# Editing an antibody Fv against a Propionibacteriaceae antibiotic biosynthesis monooxygenase

The target, an antibiotic biosynthesis monooxygenase from Propionibacteriaceae: MSYQVIAQYRARPDTADQVAELLPRLAAASRTEAGCQAYTVNRDLEDTARFVIVETYRTAEDLATHRETEHFNEIAVGQIIPLLAHREVSAGQLDPV

The starting Fv, with heavy (HC) and light (LC) chains each numbered sequentially: VH: EVQLQQSGAELVRPGASVKLSCKASGYDFTRDADHWVKQTPVHGLEWIGAIYPGFDVIVYNQKFKGKATLTADISSTTAYMELRSLTSEDSAVYFCISFDGYLGTDYWGQGTTLTVSS VL: DIVMTQSPSSLAVSAGEKVTLSCKSSQSLFNDINGKNQLAWYQQKPGLSPTLLIYWASNRFSGVPDRFTGSGSGTDFTLTITSVQAEDLAVYYCKQFTYQLTFGGGTKLEIK

Predicted structure:
Amino acid sequence: MSYQVIAQYRARPDTADQVAELLPRLAAASRTEAGCQAYTVNRDLEDTARFVIVETYRTAEDLATHRETEHFNEIAVGQIIPLLAHREVSAGQLDPV
Amino acid sequence: EVQLQQSGAELVRPGASVKLSCKASGYDFTRDADHWVKQTPVHGLEWIGAIYPGFDVIVYNQKFKGKATLTADISSTTAYMELRSLTSEDSAVYFCISFDGYLGTDYWGQGTTLTVSS
Amino acid sequence: DIVMTQSPSSLAVSAGEKVTLSCKSSQSLFNDINGKNQLAWYQQKPGLSPTLLIYWASNRFSGVPDRFTGSGSGTDFTLTITSVQAEDLAVYYCKQFTYQLTFGGGTKLEIK
């Protein structure tokens, strides 16, 4: 079973391009985690301040491990979050197939 | 103007818990981070952790996980730090800090002195 | 962890003298996203909380006298006080804020 995270970001009015540059770095670092199965970053083509991040982990414990990593704390918390006007995160277990 | 008013000095016994408060005004409490820092003569200034009340994000220095718990009350614009299982090593001055990570600027509270004495 | 090393640990000078305080980091503090160094300087007077002097390595905070100048980049940073005043008696700290904030050990400035 997989554990999915959907994060929705909205940048402050003048920070969208900085967020767009930082998110690929966070994604690349996150994919090096043993428990991270997928990490994709999507920018809204019409509302270019809006981003959607789709993350998949083996387990909820691997998501907890992700949030303790150096790259999460440095890039996500230290650099991206200060540039956001809004952040919303949904997480849940994916249905078995 | 930005102001951080911390709770008063505490004298507590080993093994107890204490909850320190930091009342914020003059800025958007839901956007900026509230950081906590410990100061002792031996270790200088040590970062404990941060809370972003509006983003439901809390980050701890690994050294203080299990010792400190950060919370915030948006309606009262107050950040809290609870320290548990107190020992003499927890005796220190504790500061709260309002940090704007976009501007790179911050404001410090006046500090709360905690004395843990048997 | 990024280790911040300050020197000297203390010094005593006469009023009107120029002082230079050093802060070195174990890793580069340069942020290539915004082109700035993630370093701040603080002044802590006896019995008071630290107050921000310099942010982004060289930007003077509001209300800070222009005798305080921050400079440097990467791993080597300097706080310069041109013409020290009696009111500058304090401990000066540097801090990195890339992640997991770490502080230097401080430099104690005394006025003879």
């Amino acid at each position: 079973m997989s554990y999915q995270v959907i994060a929705q970001y909205r940048a402050r009015p003048d920070t969208a391009d900085q967020v767009a540059e930082l998110l690929p770095r966070l994604a690349a670092a996150s994919r090096t985690e043993a428990g991270c199965q997928a990490y994709t970053v999507n920018r809204d083509l019409e509302d270019t301040a809006r981003f959607v991040i789709v993350e998949t982990y083996r387990t909820a414990e691997d998501l907890a491990t992700h949030r303790e990593t150096e790259h999460f704390n440095e890039i996500a918390v230290g650099q991206i979050i200060p540039l956001l006007a809004h952040r919303e995160v949904s997480a849940g277990q994916l249905d078995p197939v | 103007e930005v102001q951080l008013q911390q709770s008063g000095a505490e004298l507590v016994r080993p093994g107890a818990s204490v909850k320190l408060s930091c009342k914020a005004s003059g800025y958007d409490f839901t956007r900026d981070a509230d950081h906590w820092v410990k100061q002792t003569p031996v270790h200088g200034l040590e970062w404990i952790g941060a809370i972003y009340p509006g983003f439901d994000v809390i980050v701890y220095n690994q050294k203080f996980k299990g010792k400190a718990t950060l919370t915030a009350d948006i309606s009262s614009t107050t950040a809290y730090m609870e320290l548990r299982s107190l020992t003499s090593e927890d005796s220190a001055v504790y500061f709260c800090i309002s940090f704007d990570g976009y501007l790179g600027t911050d404001y410090w509270g006046q500090g709360t002195t905690l004395t843990v004495s048997s | 962890d990024i280790v911040m090393t300050q020197s000297p640990s203390s010094l005593a000078v006469s009023a009107g003298e120029k002082v230079t305080l050093s802060c070195k980091s174990s890793q580069s503090l340069f942020n290539d996203i915004n082109g700035k160094n993630q370093l701040a300087w603080y002044q802590q007077k006896p019995g008071l909380s630290p107050t921000l002097l310099i942010y982004w390595a060289s930007n003077r905070f509001s209300g800070v006298p222009d005798r305080f100048t921050g400079s440097g980049s990467g791993t080597d940073f300097t706080l310069t006080i041109t013409s020290v005043q009696a009111e500058d008696l304090a401990v000066y700290y540097c801090k990195q804020f890339t992640y997991q904030l770490t502080f230097g050990g401080g430099t104690k400035l005394e006025i003879k």

Nothing was tested in an assay; all structures and binding effects were model predictions.

## CDR-L1 and its neighboring loops

The mutant HC Tyr52His/Tyr102Val with LC Asn31Pro/Tyr99Arg looked, in the model, like a far worse binder than the parent, here the starting Fv. It gave no reliable pose. HC Tyr52 had rested on target Val77 and Ile81, while HC Tyr102, LC Asn31 and LC Tyr99 had hydrogen-bonded to target Asp14, Gln79 and Glu70, respectively. No single edit could be blamed.

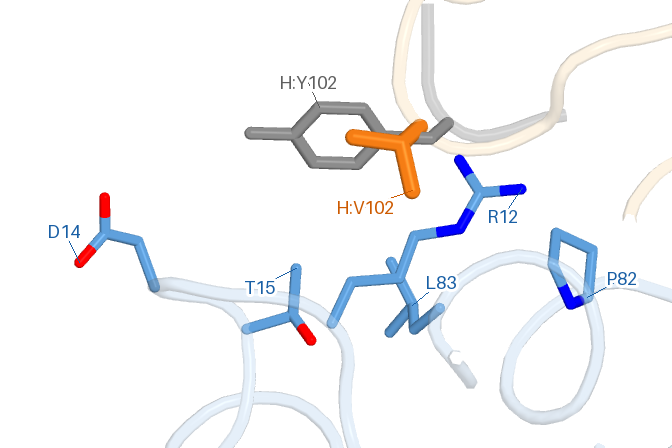
HC Tyr102Val is shown near target Arg12, Asp14, Thr15 and Leu83, with the old side chain gray, the new one orange and target residues blue. Each close-up shows one of several predicted models, with close polar atoms joined by dashes; the text follows the consensus of the predictions, so the two can differ.

Relative to the parent, LC Asn31Asp alone made the Fv a much poorer predicted binder, with no dependable pose. Asn31 had hydrogen-bonded to target Gln79. Aspartate has nearly the same shape but is charged and lacks the amide donor, and either difference may have mattered.

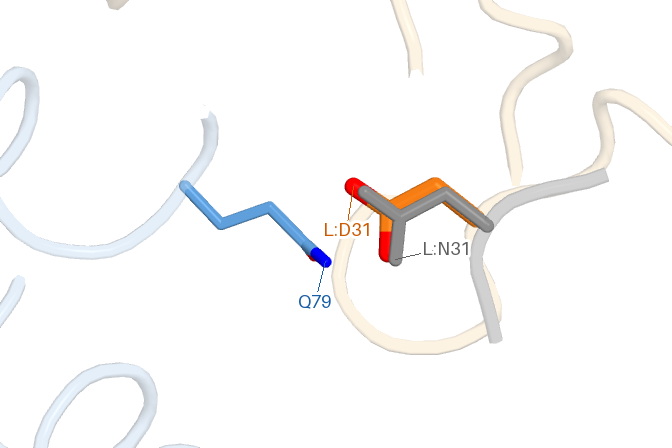
LC Asn31Asp is overlaid on the parent's pose beside target Gln79.

For LC Ile33Leu, the prediction was strongly affinity-reducing. Ile33 had lain against target Gln18, Glu21, Leu22 and Arg25, whereas the mutant could not be placed with confidence. Leucine is equally large and hydrophobic but branches farther from the backbone, so shape probably mattered here.

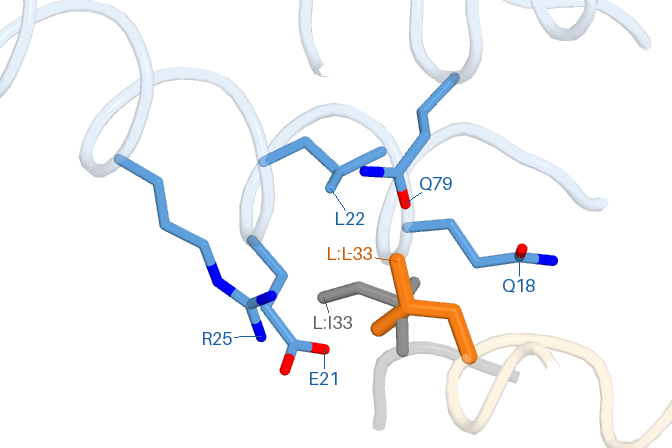
LC Ile33Leu is shown with target Gln18, Glu21, Leu22 and Arg25.

HC Phe99Leu with LC Ile33Val/Gln38Arg/Phe97Trp showed improved computed binding and became the parent. LC Val33, still β-branched, retained contact with target Gln18 and Leu22 but gave up Glu21 and Arg25. LC Arg38 reached the backbone of target Gly78, forming a hydrogen bond that glutamine had not. HC position 99 and LC position 97 had no persistent contact before or after. Credit belonged to the set, since no edit was isolated.

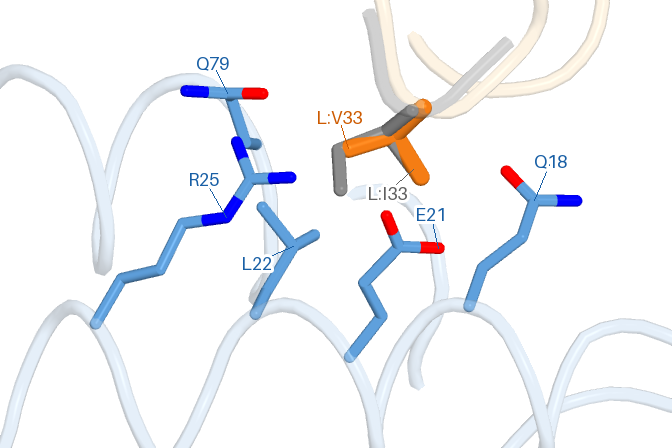
LC Ile33Val is shown with target Gln18, Glu21, Leu22 and Arg25.

## The light-chain loops and the target's helices

With HC Asp100Ile and LC Arg38Thr/Thr98Ala/Tyr99Leu, predicted binding deteriorated sharply. The HC Asp100 salt bridge to target Arg12 disappeared, as did the LC Arg38 hydrogen bond. The Fv adopted a different pose, in which LC Ala98 and Leu99 met target Val89. These new contacts apparently did not compensate for what was lost, including the packing of LC Tyr99 on target Asn73, Glu74 and Val77.

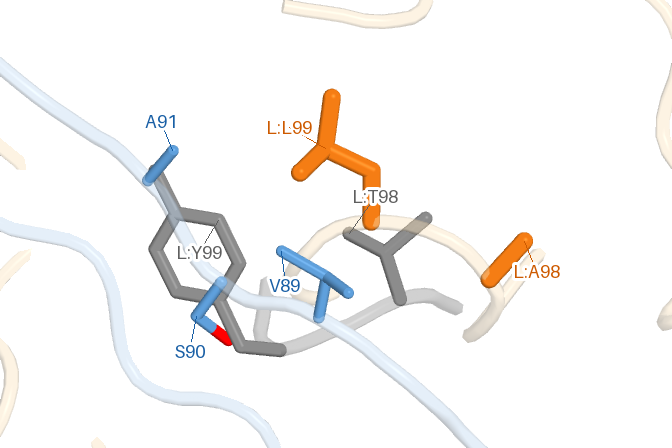
LC Thr98Ala/Tyr99Leu is shown near target Val89, Ser90 and Ala91, with the parent overlaid on the mutant's pose.

The mutant HC Tyr52Phe with LC Asn31Gln/Asn34Glu/Thr98Ser was modelled as a far worse binder than the parent. HC Phe52 still covered target Val77 and Ile81, and the edited LC positions only grazed the target before and after. Elsewhere, HC Val57 left target Val77, and LC Tyr99 lost its hydrogen bond to target Glu70. These modest shifts did not explain so large a drop.

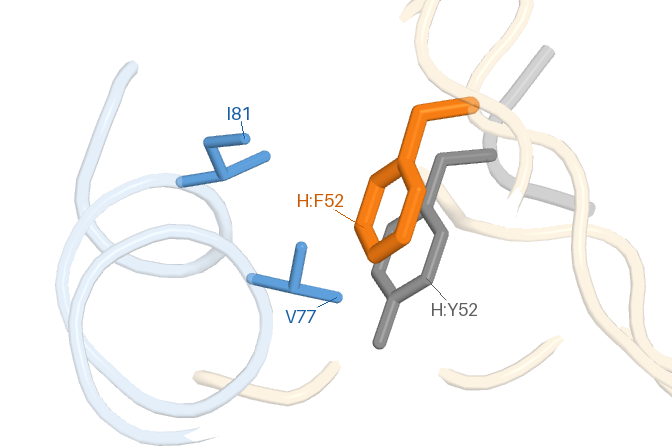
HC Tyr52Phe is shown against target Val77 and Ile81.

Relative to the parent, LC Val33Gln was expected to bind the target much more poorly, and no convincing pose emerged. Valine had nestled against target Gln18 and Leu22. Together with the leucine result, this suggested a need for a compact, β-branched hydrophobic residue, which long, polar glutamine is not.

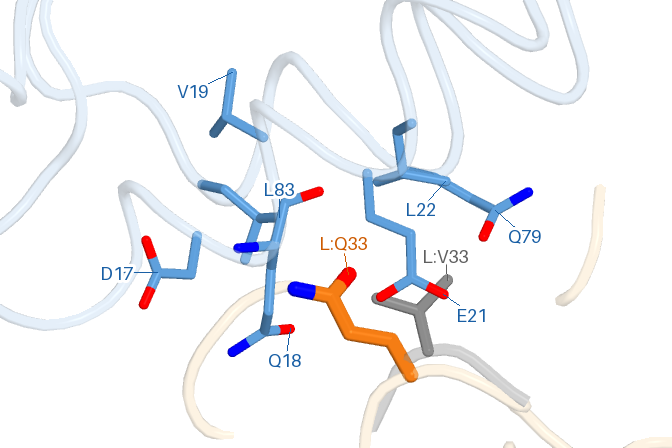
LC Val33Gln is overlaid on the parent's pose near target Gln18, Glu21 and Leu22.

## The aromatic residues of CDR-H2 and CDR-L3

The combination HC Arg31Ser/Asp32Gly/Phe55Gly with LC Tyr99Arg was predicted to be strongly affinity-reducing. Its pose was uncertain. HC Arg31 had leaned on target Arg12 despite their like charges, and HC Asp32 had made no lasting contact. The edits also removed the broadly packed rings of HC Phe55 and LC Tyr99, a plausible cause of the loss.

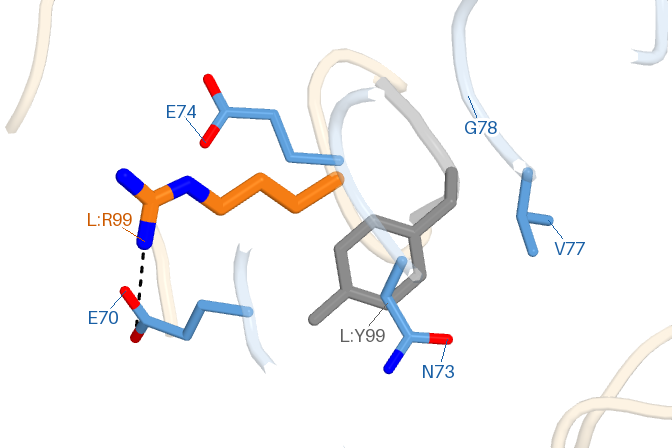
LC Tyr99Arg is shown near target Glu70, Asn73, Glu74 and Val77.

HC Phe55Gly alone showed greatly reduced binding in the model. The phenyl ring had spread across target Ile81, Leu84, Ala85, His86 and Arg87. Glycine preserved the backbone hydrogen bond to target Arg87 but none of the packing. The ring's buried surface therefore seemed important, although added loop flexibility may also have contributed.

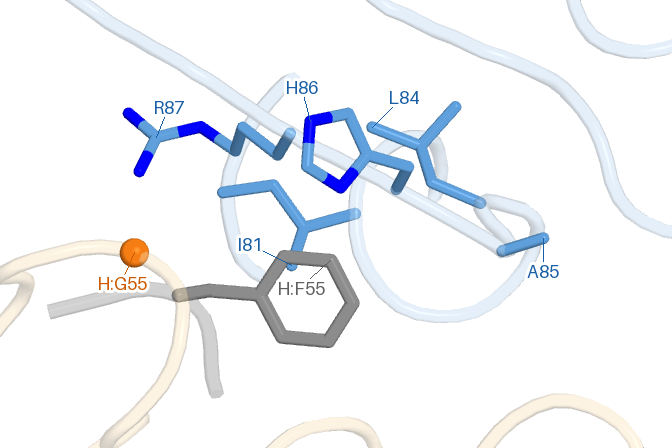
HC Phe55Gly is shown beside target Ile81 and Leu84 through Arg87.

With LC Tyr99Ile, computed binding deteriorated steeply, leaving no trustworthy pose. Tyrosine had lain along target Asn73, Glu74 and Val77 and hydrogen-bonded to Glu70. This partly polar helical surface probably suited a flat ring with a polar tip, a reading consistent with the earlier arginine and leucine mutants.

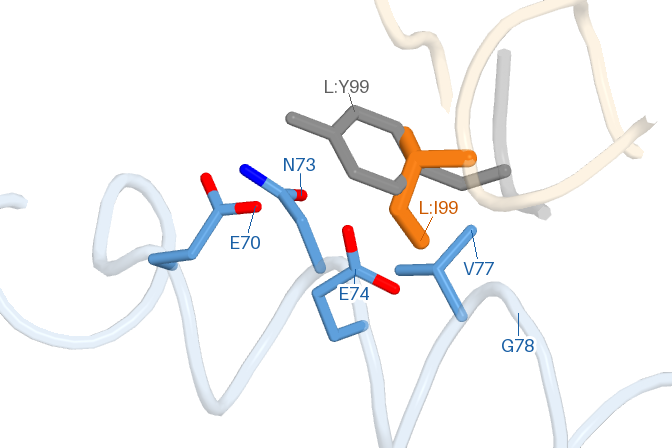
LC Tyr99Ile is overlaid on the parent's pose near target Glu70, Asn73, Glu74 and Val77.

The mutant HC Tyr52Ser/Phe55Leu with LC Asn31His/Arg38Ile looked like a worse binder than the parent in the prediction. HC Ser52 no longer reached target Val77 and Ile81, and LC Ile38 could not hydrogen-bond to target Gly78. HC Leu55 kept target Ile81, His86 and Arg87 but lost Leu84 and Ala85, while LC His31 settled against target Gln79. The retained packing may have limited the damage.

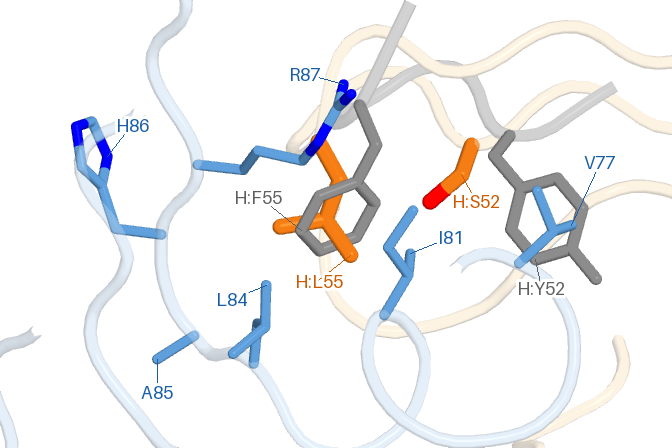
HC Tyr52Ser/Phe55Leu is shown with target Val77, Ile81, His86 and Arg87.

Relative to the parent, HC Arg31Lys/Tyr52Leu/Phe55Ile with LC Asp32Phe made the Fv a much poorer predicted binder. HC Leu52 maintained the contacts with target Val77 and Ile81, but HC Ile55 touched only target Ile81 and Arg87. LC Phe32 replaced a salt bridge to target Arg25 with packing. HC Lys31 left target Arg12, and HC Asp100 lost its salt bridge there. Thinner packing and broken charge pairs probably outweighed new hydrogen bonds from HC Thr30 and Tyr102.

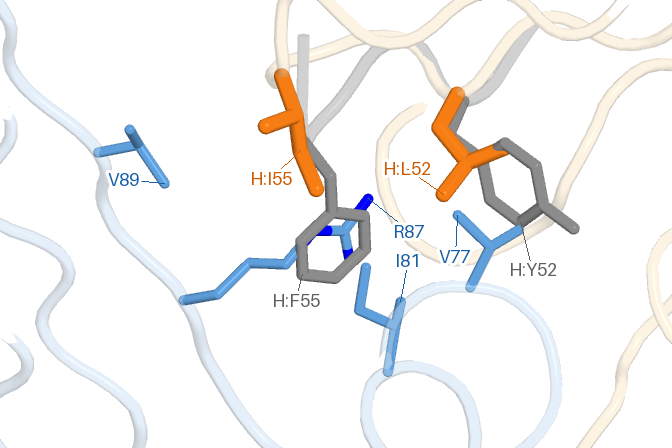
HC Tyr52Leu/Phe55Ile is shown near target Val77, Ile81 and Arg87, with the parent overlaid on the mutant's pose.

## The CDR3 loops and the surroundings of target Arg12

For LC Gln100Ser, the prediction was affinity-enhancing, and this mutant became the parent. Neither glutamine nor serine made steady contact with the target, so the contacts did not explain the gain. The smaller residue may have influenced how CDR-L3 presented the neighboring LC Tyr99.

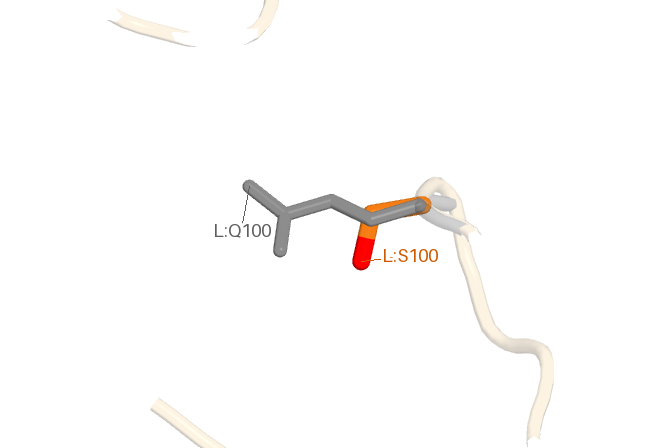
LC Gln100Ser is shown with no target residue close enough to draw.

HC Tyr102Gln showed essentially unchanged predicted binding and was not carried forward. Tyrosine had rested on target Arg12 and Thr15. Glutamine kept both contacts, reached target Leu83 and added a hydrogen bond to Arg12. The position evidently did not require a ring, and extra contacts did not guarantee a better outcome.

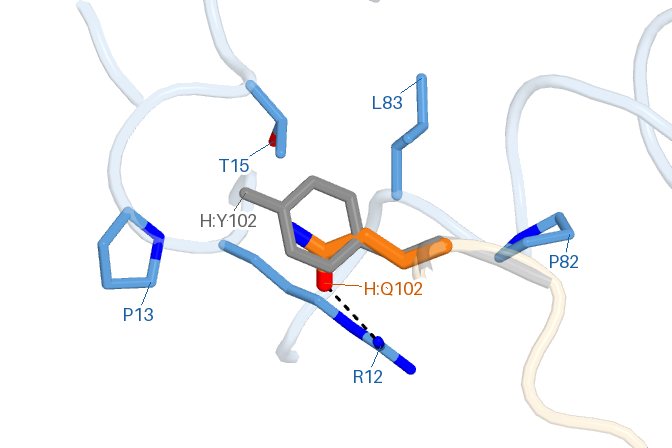
HC Tyr102Gln is shown with target Arg12, Thr15 and Leu83.

With HC Arg31Glu/Phe55Arg and LC Asp32Phe/Val33Arg, modelled binding deteriorated markedly, and the pose could not be established. HC Glu31 might in principle have paired with target Arg12. However, the other edits removed the salt bridge to target Arg25 and put long, charged side chains at sensitive hydrophobic positions, which could have masked any benefit.

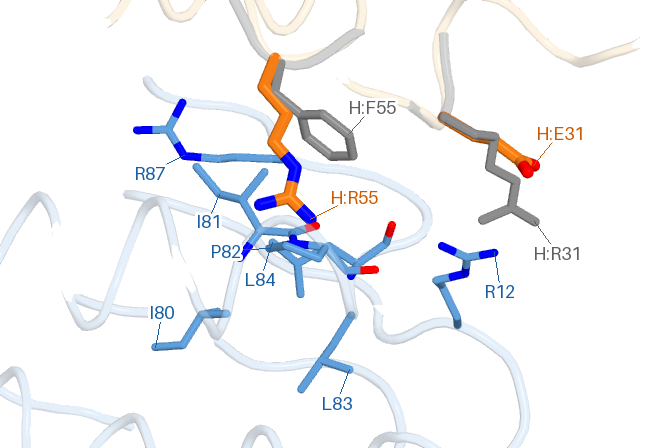
HC Arg31Glu/Phe55Arg is overlaid on the parent's pose near target Arg12, Ile81, Leu84 and Arg87.

## The whole interface

The best design carried HC Phe99Leu and LC Ile33Val/Gln38Arg/Phe97Trp/Gln100Ser. It was predicted to bind far better than the starting Fv, with a confidently modelled interface.

Its sequence: VH: EVQLQQSGAELVRPGASVKLSCKASGYDFTRDADHWVKQTPVHGLEWIGAIYPGFDVIVYNQKFKGKATLTADISSTTAYMELRSLTSEDSAVYFCISLDGYLGTDYWGQGTTLTVSS VL: DIVMTQSPSSLAVSAGEKVTLSCKSSQSLFNDVNGKNRLAWYQQKPGLSPTLLIYWASNRFSGVPDRFTGSGSGTDFTLTITSVQAEDLAVYYCKQWTYSLTFGGGTKLEIK

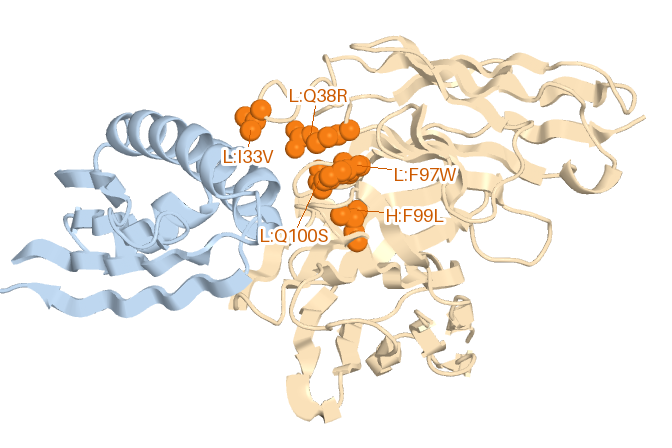
The final complex is shown with the target pale blue, the binder pale orange and the side chains that differ from the start as orange spheres.

The predictions favored an aromatic ring at HC Phe55, covering target Ile81, Leu84, His86 and Arg87, and another at LC Tyr99, along target Asn73, Glu74 and Val77. They also favored a β-branched hydrophobic residue at LC position 33, against target Gln18 and Leu22, and neutral asparagine over aspartate at LC position 31.

Around these positions, HC Tyr52, Val57 and Val59 covered target Val77. HC Asp100, HC Lys65 and LC Asp32 formed salt bridges with target Arg12, Glu68 and Arg25, respectively, though none was tested alone. HC position 102 accepted either tyrosine or glutamine. LC Arg38 and the small LC Ser100 were retained, but neither made steady target contact in the final model.

The predictions argued against removing the rings at HC 55 or LC 99, introducing leucine or glutamine at LC 33, and assuming that a chemically conservative edit would be harmless.